The starting design is a 92-residue helical minibinder that sits against NADPH-dependent 7-cyano-7-deazaguanine reductase mainly through its third helix. All structures and binding changes described here are a computational model's predictions, and none has been observed experimentally.

Target: MTLHENLKSLGSGTTGYRYARPDATLLEAFPSPFAQPDLNPAGAVGTLHIECPEFTCLCPMTGQPDFARIVIDYQPDTLCVESKSLKLYLGSFRMHGEFHEASVNRICNDLVRLISPLWLTVRGEFTPRGGIPFWPTAEYRRP

Starting design: HNFFKNMSVDEAAELIIDTLKDLIEEFGEDYDDYEFKDVKAFARERYPDISENGLEYLTLFLLTAAIGYLVEGKDYEEIRKIIAEIIKEKGI

Predicted starting complex, target first:
């Protein structure tokens, strides 16, 4: 079985339970207070910093749990991500096997699709493998 | 060897559900109060001889199952079936 086929088997095998695989439809957005003149009369530029210290997924090669602090920073346009939905969404990765780079990229793309921010970054601070820190970062900036 | 080595899939799923019932009784009905470190500590107390690898899997299963009960409102038997399917499909 190739690495690609092994990943596909780990990620596609769990049927019917939406919290056993990454599911962007779990994410919810709400109107940014920074974009509402009644709530932001001074015109402050808003940025959000979100830390998710107990992110877990499975190693695609061994099936063993991997752990990370996920750090998300963004400047909203009209929408912010709703925090409880983000917790559920990130929790859907727990039983999913995927490379760390792919998980970080997926989170970034799913959030960008949800809220269309001016910019957004996602950093995964994964527990070291073999003594080398491995902290993939995905960055989006609106053209 | 993982914690579930000498269990059938159904036995492992039943153990996870029995543990979940106690977890819910201790932590309450608000999933926002459930954190990995606290659920892991709870599981270690209940199964003091569990291996670290088994403890990590058990903690993940408990958190995954807790969403089904607390957020989706599934009953324990529905969740037991889901957990059994996950165990079978992942080869855990």
């Amino acid at each position: 079985m190739t690495l690609h086929e092994n990943l596909k088997s780990l990620g596609s095998g769990t049927t019917g339970y939406r919290y056993a695989r990454p599911d962007a439809t779990l994410l919810e957005a709400f109107p940014s207070p920074f974009a509402q003149p009644d709530l932001n009369p001074a015109g402050a530029v808003g940025t959000l910093h979100i830390e998710c210290p107990e992110f877990t997924c499975l190693c695609p090669m061994t099936g063993q749990p991997d752990f990370a602090r996920i750090v998300i920073d963004y400047q909203p346009d009209t929408l912010c991500v709703e925090s409880k939905s983000l917790k559920l969404y990130l929790g859907s990765f727990r039983m999913h096997g995927e490379f760390h780079e792919a998980s970080v990229n997926r989170i970034c793309n799913d959030l960008v699709r949800l809220i269309s921010p001016l910019w957004l970054t996602v950093r995964g601070e994964f527990t070291p493998r073999g003594g080398i820190p491995f902290w993939p970062t995905a960055e989006y900036r609106r053209p | 060897h993982n914690f579930f080595k000498n269990m059938s899939v159904d036995e492992a799923a039943e153990l996870i559900i029995d543990t979940l019932k106690d977890l819910i009784e201790e932590f309450g009905e608000d999933y926002d109060d459930y954190e990995f470190k606290d659920v892991k500590a709870f599981a270690r107390e209940r199964y003091p001889d569990i291996s670290e690898n088994g403890l990590e899997y058990l903690t993940l299963f408990l958190l995954t199952a807790a969403i089904g009960y607390l957020v989706e409102g599934k009953d324990y038997e529905e969740i037991r079936k889901i957990i059994a399917e996950i165990i079978k499909e992942k080869g855990i």

Binder helix 3 runs from target Pro65 and Phe67, past target Arg94 and Met95, to target Tyr17, Tyr19 and Leu88. The binder loop around Tyr31 meets target Lys84 and Lys87, helix 2 hydrogen-bonds to target Glu54, and helix 4 reaches target Thr14 and Met95. Below, target residues are marked as such and all others belong to the binder. Each candidate is made from, and compared with, the best design so far, called the working design.

The first candidate carries p.Glu89Asp in helix 4, where the glutamate hydrogen-bonds to target Thr14 and the backbone of target Thr15. Once this mutation is made, the predicted interaction is essentially preserved, and the starting design stays. Asp89 still rests on target Thr14 but makes neither hydrogen bond, which suggests that those bonds contribute little.

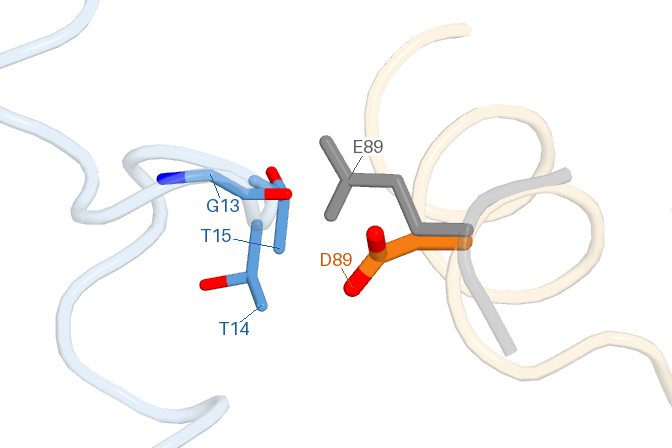
The p.Glu89Asp site, with the old side chain gray, the new one orange, and target Gly13, Thr14 and Thr15 blue. Here and below, any dashes link polar atoms that lie close in one sampled model; the text goes by what most predictions agree on, which may be fewer bonds.

In helix 3, p.Gly68Lys replaces a glycine that has a backbone hydrogen bond with target Tyr17. In the model this mutant looks like a large step backward, and it is dropped. No reliable placement emerges, so new contacts cannot be assigned. A long, charged side chain probably does not fit where the helix approaches the target so closely.

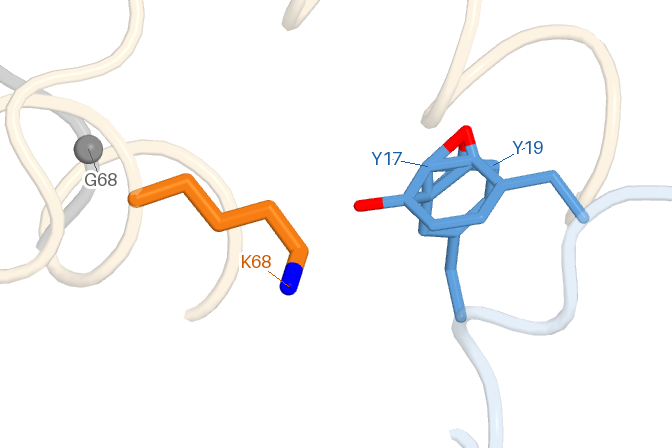
The p.Gly68Lys site with target Tyr17 and Tyr19.

The next candidate pairs p.Leu23Val, at a helix 1 position with no stable target contact, with p.Thr64Val in helix 3, where threonine packs against target Tyr17 and shares a backbone hydrogen bond with it. The pair is predicted to outperform the working design and replaces it. Val23 stays off the interface, Val64 keeps the packing without the bond, and Asp32 loses its salt bridge to target Lys84. A methyl in place of a hydroxyl may suit the aromatic neighbour, although neither mutation is tested alone.

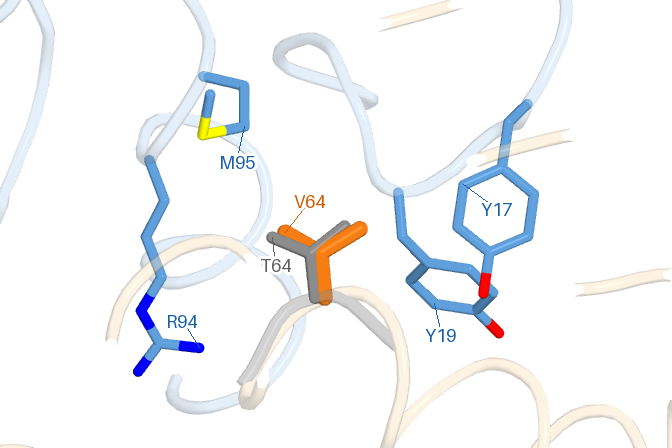
The p.Thr64Val site with target Tyr17, Tyr19, Arg94 and Met95.

Both p.Asn53Ile and p.Ile67Val lie in helix 3, where Asn53 only grazes target Gln64 and Pro65, and Ile67 lies against target Tyr19 and Leu88. Together they improve predicted binding and are carried forward. Ile53 packs against both residues that asparagine grazed, Val67 retains its predecessor's partners, and the Asp32 salt bridge returns. Fuller packing at 53 or an easier fit at 67 could account for the gain.

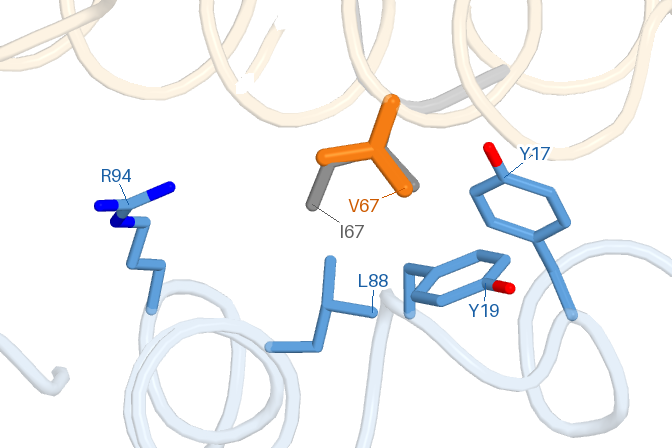
The p.Ile67Val site with target Tyr17, Tyr19, Leu88 and Arg94.

Mutation p.Glu72Gln removes the charge from a helix 3 residue that hydrogen-bonds to target Tyr19 and leans on it. Much weaker binding is computed, and the candidate is discarded. Gln72 holds no lasting contact, the binder shifts, and Tyr31 loses target Lys87, Leu88 and Arg94. Because glutamine is nearly the same size as glutamate, the carboxylate seems to help hold the binder in position.

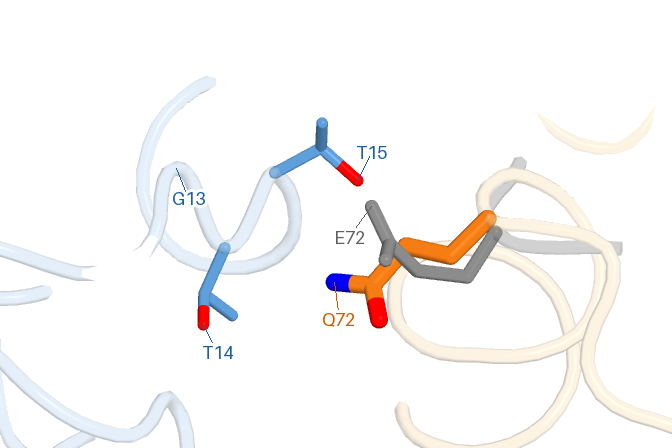
The p.Glu72Gln site with target Gly13, Thr14 and Thr15, the earlier binder superposed on the candidate's pose.

Another candidate combines p.Phe61Met in helix 3 with p.Ile86Phe in helix 4. Both original residues touch target Met95, and Ile86 also touches target Ala20. With these mutations the modelled interaction is undermined, so neither is kept. Those contacts persist and Phe86 adds target Thr14 and Tyr17, while Phe36 leaves target Thr56. The contacts do not clearly explain the loss, but touching more of the target evidently need not mean fitting it better.

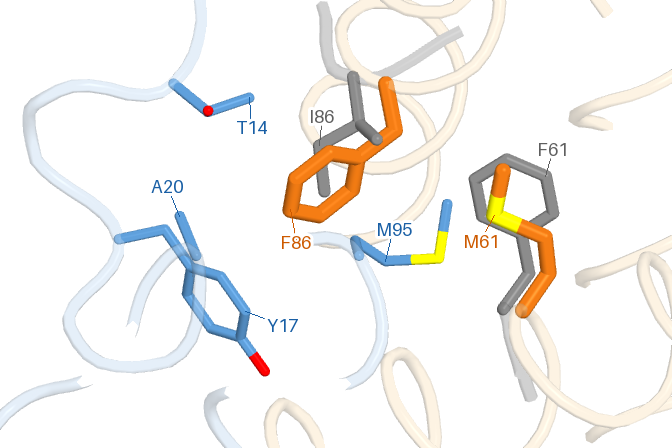
The p.Ile86Phe and p.Phe61Met sites with target Thr14, Tyr17, Ala20 and Met95.

Next, p.Glu56Tyr accompanies p.Glu72Gln. In helix 3, Glu56 lies against target Pro65 and Phe67, while Glu72 bonds to target Tyr19. As predicted, the double mutant looks like a major setback, and it is not retained. The model cannot place it with confidence. Since p.Glu72Gln is very damaging alone, the result says little about tyrosine at 56.

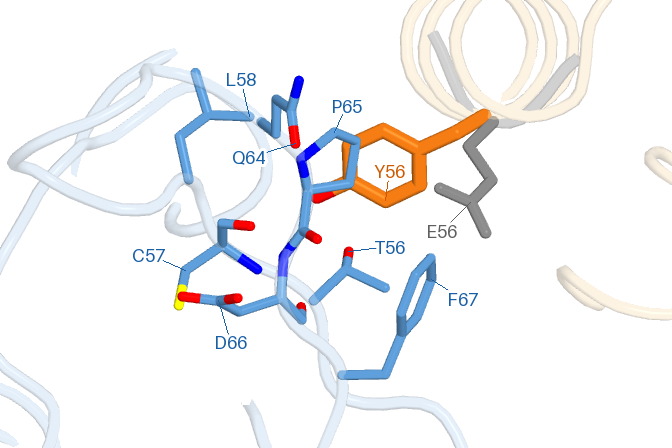
The p.Glu56Tyr site, superposed on the earlier design's pose, with target residues including Thr56, Pro65 and Phe67.

Mutations p.Phe61Arg and p.Leu63Ile alter the middle of helix 3, where Phe61 meets target Met95 and Leu63 meets target Arg94. The candidate falls far below the working design in predicted binding and is set aside. It adopts a different pose, with Arg61 on target Phe67 and Ile63 lacking a stable partner. A charge in a nonpolar contact near target Arg94 is a plausible cause, though branching closer to the backbone at 63 may also matter.

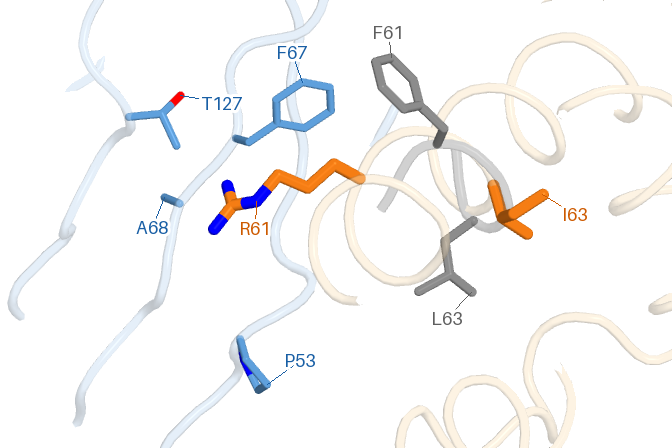
The p.Phe61Arg and p.Leu63Ile sites with target Pro53, Phe67, Ala68 and Thr127, the earlier binder superposed on the candidate's pose.

The reversion p.Val67Ile comes with p.Lys90Asn in helix 4. Val67 contacts target Tyr19 and Leu88, and Lys90 hydrogen-bonds to the backbone of target Met95. The pair greatly weakens predicted binding and is dropped. Ile67 keeps only target Tyr19, and Asn90 just brushes target Leu58 and Met95. Asparagine appears too short for the bond, and isoleucine may crowd its site, but their shares are unresolved.

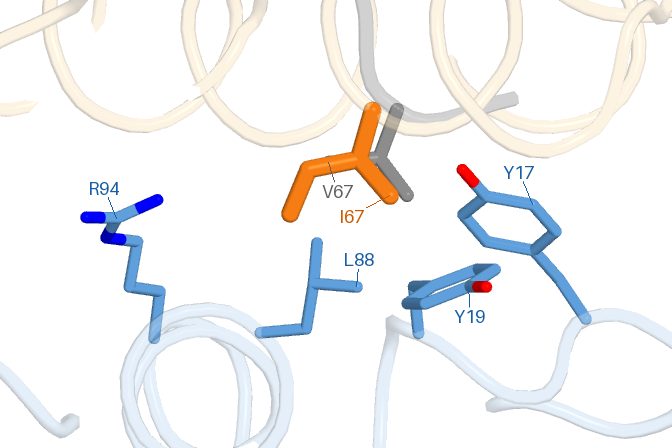
The p.Val67Ile site with target Tyr17, Tyr19, Leu88 and Arg94.

The following candidate carries p.Lys37Ser in helix 2 and p.Glu72Asp. Lys37 has packing and a backbone hydrogen bond with target Glu54, and Glu72 bonds to target Tyr19. Tighter binding is computed, and both mutations enter the working design. Ser37 adds a side-chain hydrogen bond to target Glu54, while Asp72 touches target Tyr19 without bonding. Elsewhere, Glu35 forms a salt bridge with target Lys87 as Tyr31 loses its bond there, and Val64 reaches target Met95. Serine's hydroxyl may supply the gain while aspartate preserves a useful charge, but neither is isolated.

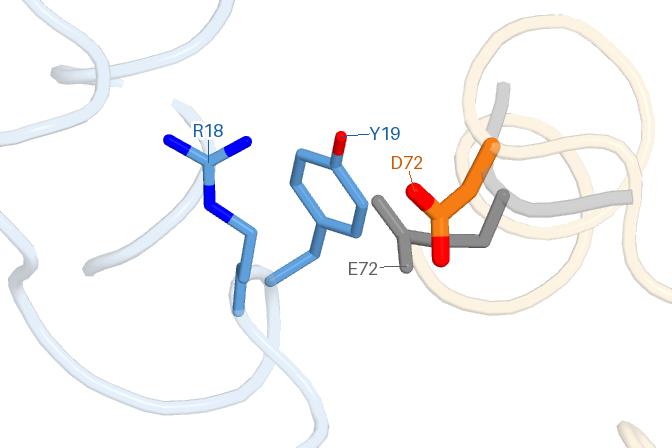
The p.Glu72Asp site with target Arg18 and Tyr19.

Mutations p.Ile53Val and p.Ile86Gln replace an isoleucine on target Gln64 and another on target Thr14, Ala20 and Met95. Once they are made, the predicted interaction is weakened, and the working design stands. Val53 has no persistent contact, and Gln86 only skims target Ala20 and Met95. Reduced nonpolar packing at either site is the likely cost.

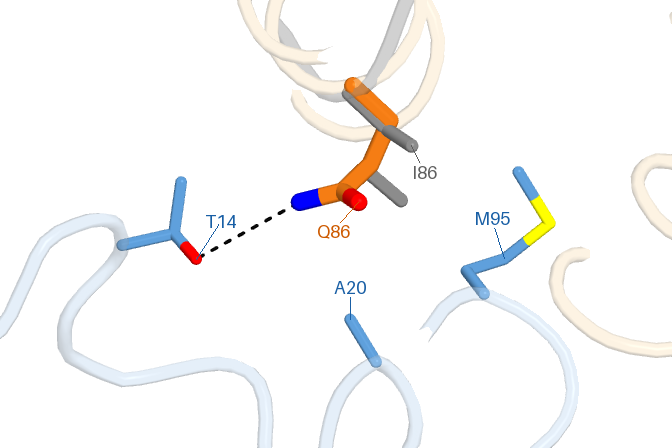
The p.Ile86Gln site with target Thr14, Ala20 and Met95.

In helix 3, p.Tyr57Leu is paired with p.Leu63Asn. Tyr57 rests on target Pro65 and hydrogen-bonds to the backbone of target Gly63, while Leu63 lies along target Arg94. This mutant looks far poorer in the model and is rejected. Both packing partners remain, but the Tyr57 bond and the Glu35 salt bridge disappear. Leucine lacks the hydroxyl for that bond, and polar asparagine may be a poor match for the arginine's aliphatic stem.

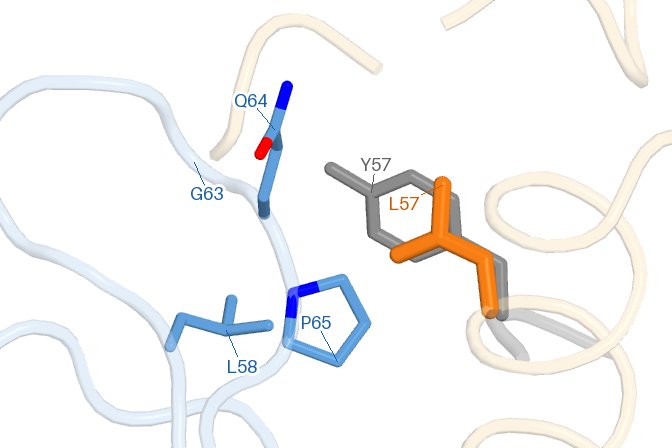
The p.Tyr57Leu site with target Leu58, Gly63, Gln64 and Pro65.

Mutation p.Tyr31Glu, in the loop, is tested with p.Val64Tyr. Tyr31 touches target Leu88 and hydrogen-bonds to target Arg94, and Val64 sits among target Tyr17, Arg94 and Met95. The pair is predicted to underperform the working design and is not kept. Glu31 makes only glancing contacts, Tyr64 trades target Arg94 for target Ala20, and Leu60 and Ile86 lose some packing. Either removing the loop's ring or crowding the central helix could be responsible.

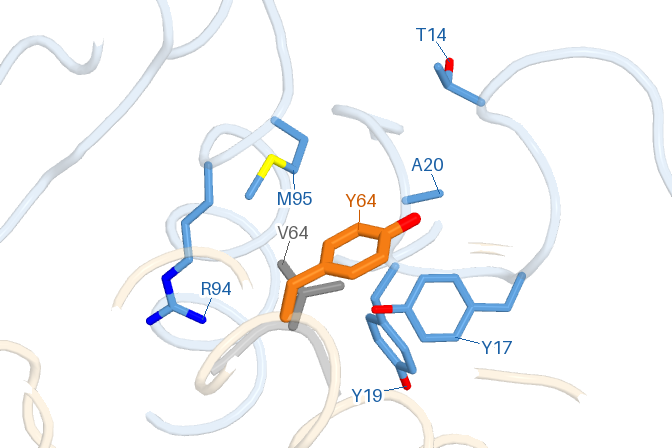
The p.Val64Tyr site with target residues including Tyr17, Ala20, Arg94 and Met95.

On its own, p.Lys90Leu replaces the lysine that bonds to the backbone of target Met95. It has no appreciable effect on predicted binding, and lysine stays. Leu90 gives up the bond and settles against target Leu10 and Leu58. Hydrophobic packing apparently compensates, so that bond is not indispensable.

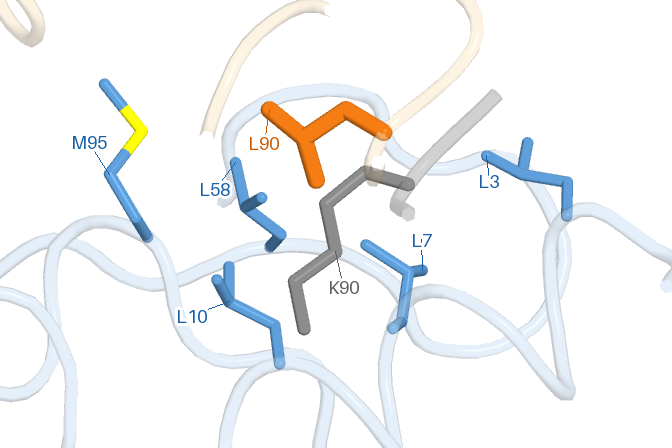
The p.Lys90Leu site with target Leu3, Leu7, Leu10, Leu58 and Met95.

The next pair is p.Leu63Tyr and, in helix 4, p.Glu85Lys, at residues touching target Arg94 and Gly13, respectively. Computed binding is much weaker, and both are discarded. Tyr63 stays on target Arg94 and Lys85 meets target Thr15, but Tyr31 and Val64 lose their contacts with that arginine, and the Glu35 salt bridge breaks. The larger ring may disturb this cluster, although the charge reversal could also contribute.

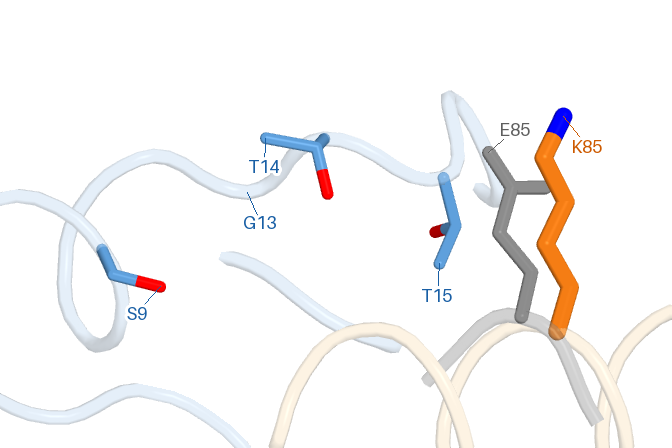
The p.Glu85Lys site with target Ser9, Gly13, Thr14 and Thr15.

Combining p.Tyr57Leu with p.Lys90Leu replaces the side chains that bond to the backbones of target Gly63 and Met95. With both in place, the modelled interaction is undermined, and the working design is unchanged. Leu57 touches target Pro65 and Leu90 touches target Leu58, with neither bond retained. Because p.Lys90Leu alone is about neutral, losing Tyr57 is the likelier cause.

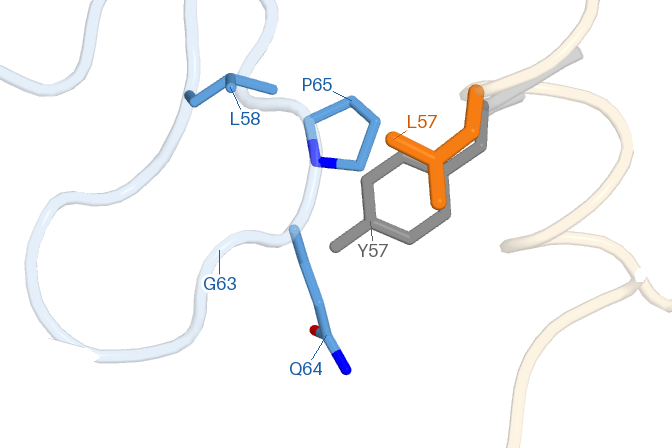
The p.Tyr57Leu site in this candidate, with target Leu58, Gly63, Gln64 and Pro65.

The loop mutation p.Asp32Glu comes with the reversion p.Ile53Asn. Asp32 touches target Lys84 and has a backbone hydrogen bond with target Lys87, while Ile53 rests on target Gln64. In the prediction this mutant looks like a wash, and it is not adopted. Glu32 reproduces the aspartate's contacts, and Asn53 hydrogen-bonds to target Gln64. Both positions seem tolerant, unless opposing effects cancel.

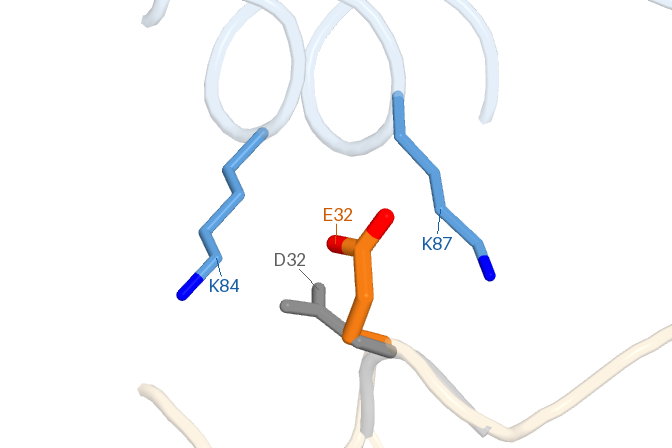
The p.Asp32Glu site with target Lys84 and Lys87.

Mutation p.Gly68Ala adds a methyl group to the helix 3 glycine that has a backbone hydrogen bond with target Tyr17. It improves predicted binding and joins the working design. Ala68 packs against target Tyr19, which Val67 no longer touches. In helix 4, Ile82 gains target Thr15 and Gly16, Glu85 bonds to the backbone of target Gly16, and Ile86 leaves target Ala20. Alanine probably steadies the helix and fills a space too small for lysine.

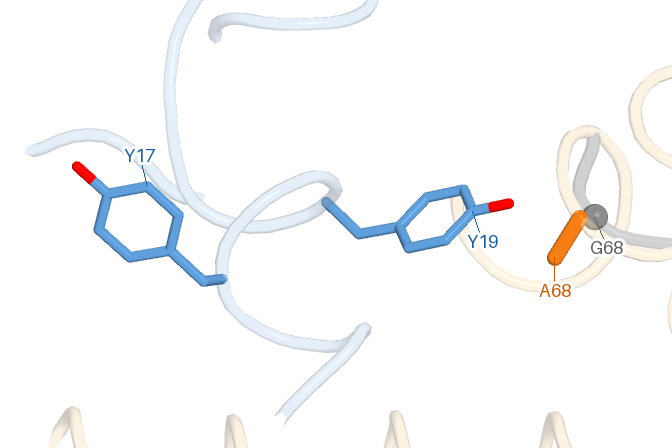
The p.Gly68Ala site with target Tyr17 and Tyr19.

Mutations p.Asp72Trp and p.Lys90Arg are made together. Asp72 now forms a salt bridge with target Arg18 and a hydrogen bond with target Tyr19, and Lys90 still bonds to the backbone of target Met95. Weaker binding is computed, and the pair is dropped. Trp72 lies against target Arg18, Tyr19 and Leu26 without polar bonds, Arg90 bonds to the backbones of target Ala20 and Met95, and helix 4 loses target Gly16. Loss of the carboxylate is a plausible cause, consistent with p.Glu72Gln, though Arg90 is not tested separately.

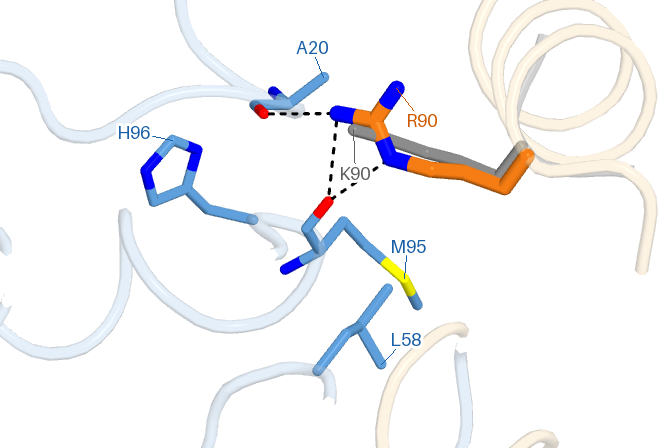
The p.Lys90Arg site with target Ala20, Leu58, Met95 and His96.

The best design overall carries p.Leu23Val, p.Lys37Ser, p.Asn53Ile, p.Thr64Val, p.Ile67Val, p.Gly68Ala and p.Glu72Asp. Its predicted binding is far better than that of the starting design, and its interface is modelled with confidence.

Final design: HNFFKNMSVDEAAELIIDTLKDVIEEFGEDYDDYEFSDVKAFARERYPDISEIGLEYLTLFLLVAAVAYLVDGKDYEEIRKIIAEIIKEKGI

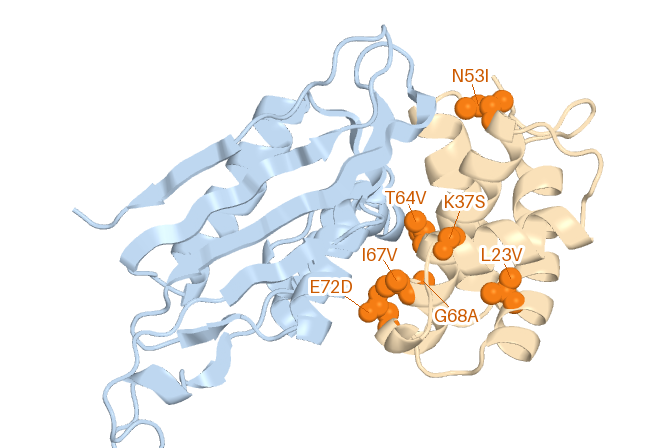
The whole final complex, with the target pale blue, the binder pale orange and side chains that differ from the start as orange spheres.

For this target, the predictions favor an interface carried by helix 3, with compact nonpolar side chains facing target Tyr19, Leu88, Arg94 and Met95. Val64, Val67 and Ala68 fill that role, although only alanine's benefit is shown in isolation. Beside them, Leu60, Phe61 and Leu63 cover target Arg94 and Met95, supported by Ile86 from helix 4. The favored polar groups are an acid at 72, near target Arg18 and Tyr19, and a tyrosine at 57 that reaches the backbone of target Gly63. Paired mutations also give tentative support to Tyr31 against target Leu88 and Arg94, and to serine at 37 beside target Glu54. There is more latitude at 89, at 90, where lysine and leucine perform alike, and probably at 32 and 53.

The predictions most clearly disfavor lysine at 68 and a neutral amide at 72. With less certainty, because the mutations come in pairs, they also argue against replacing Tyr31, Tyr57, Phe61 or Leu63, placing a polar residue at 86, or adding large aromatic rings at 64, 72 or 86.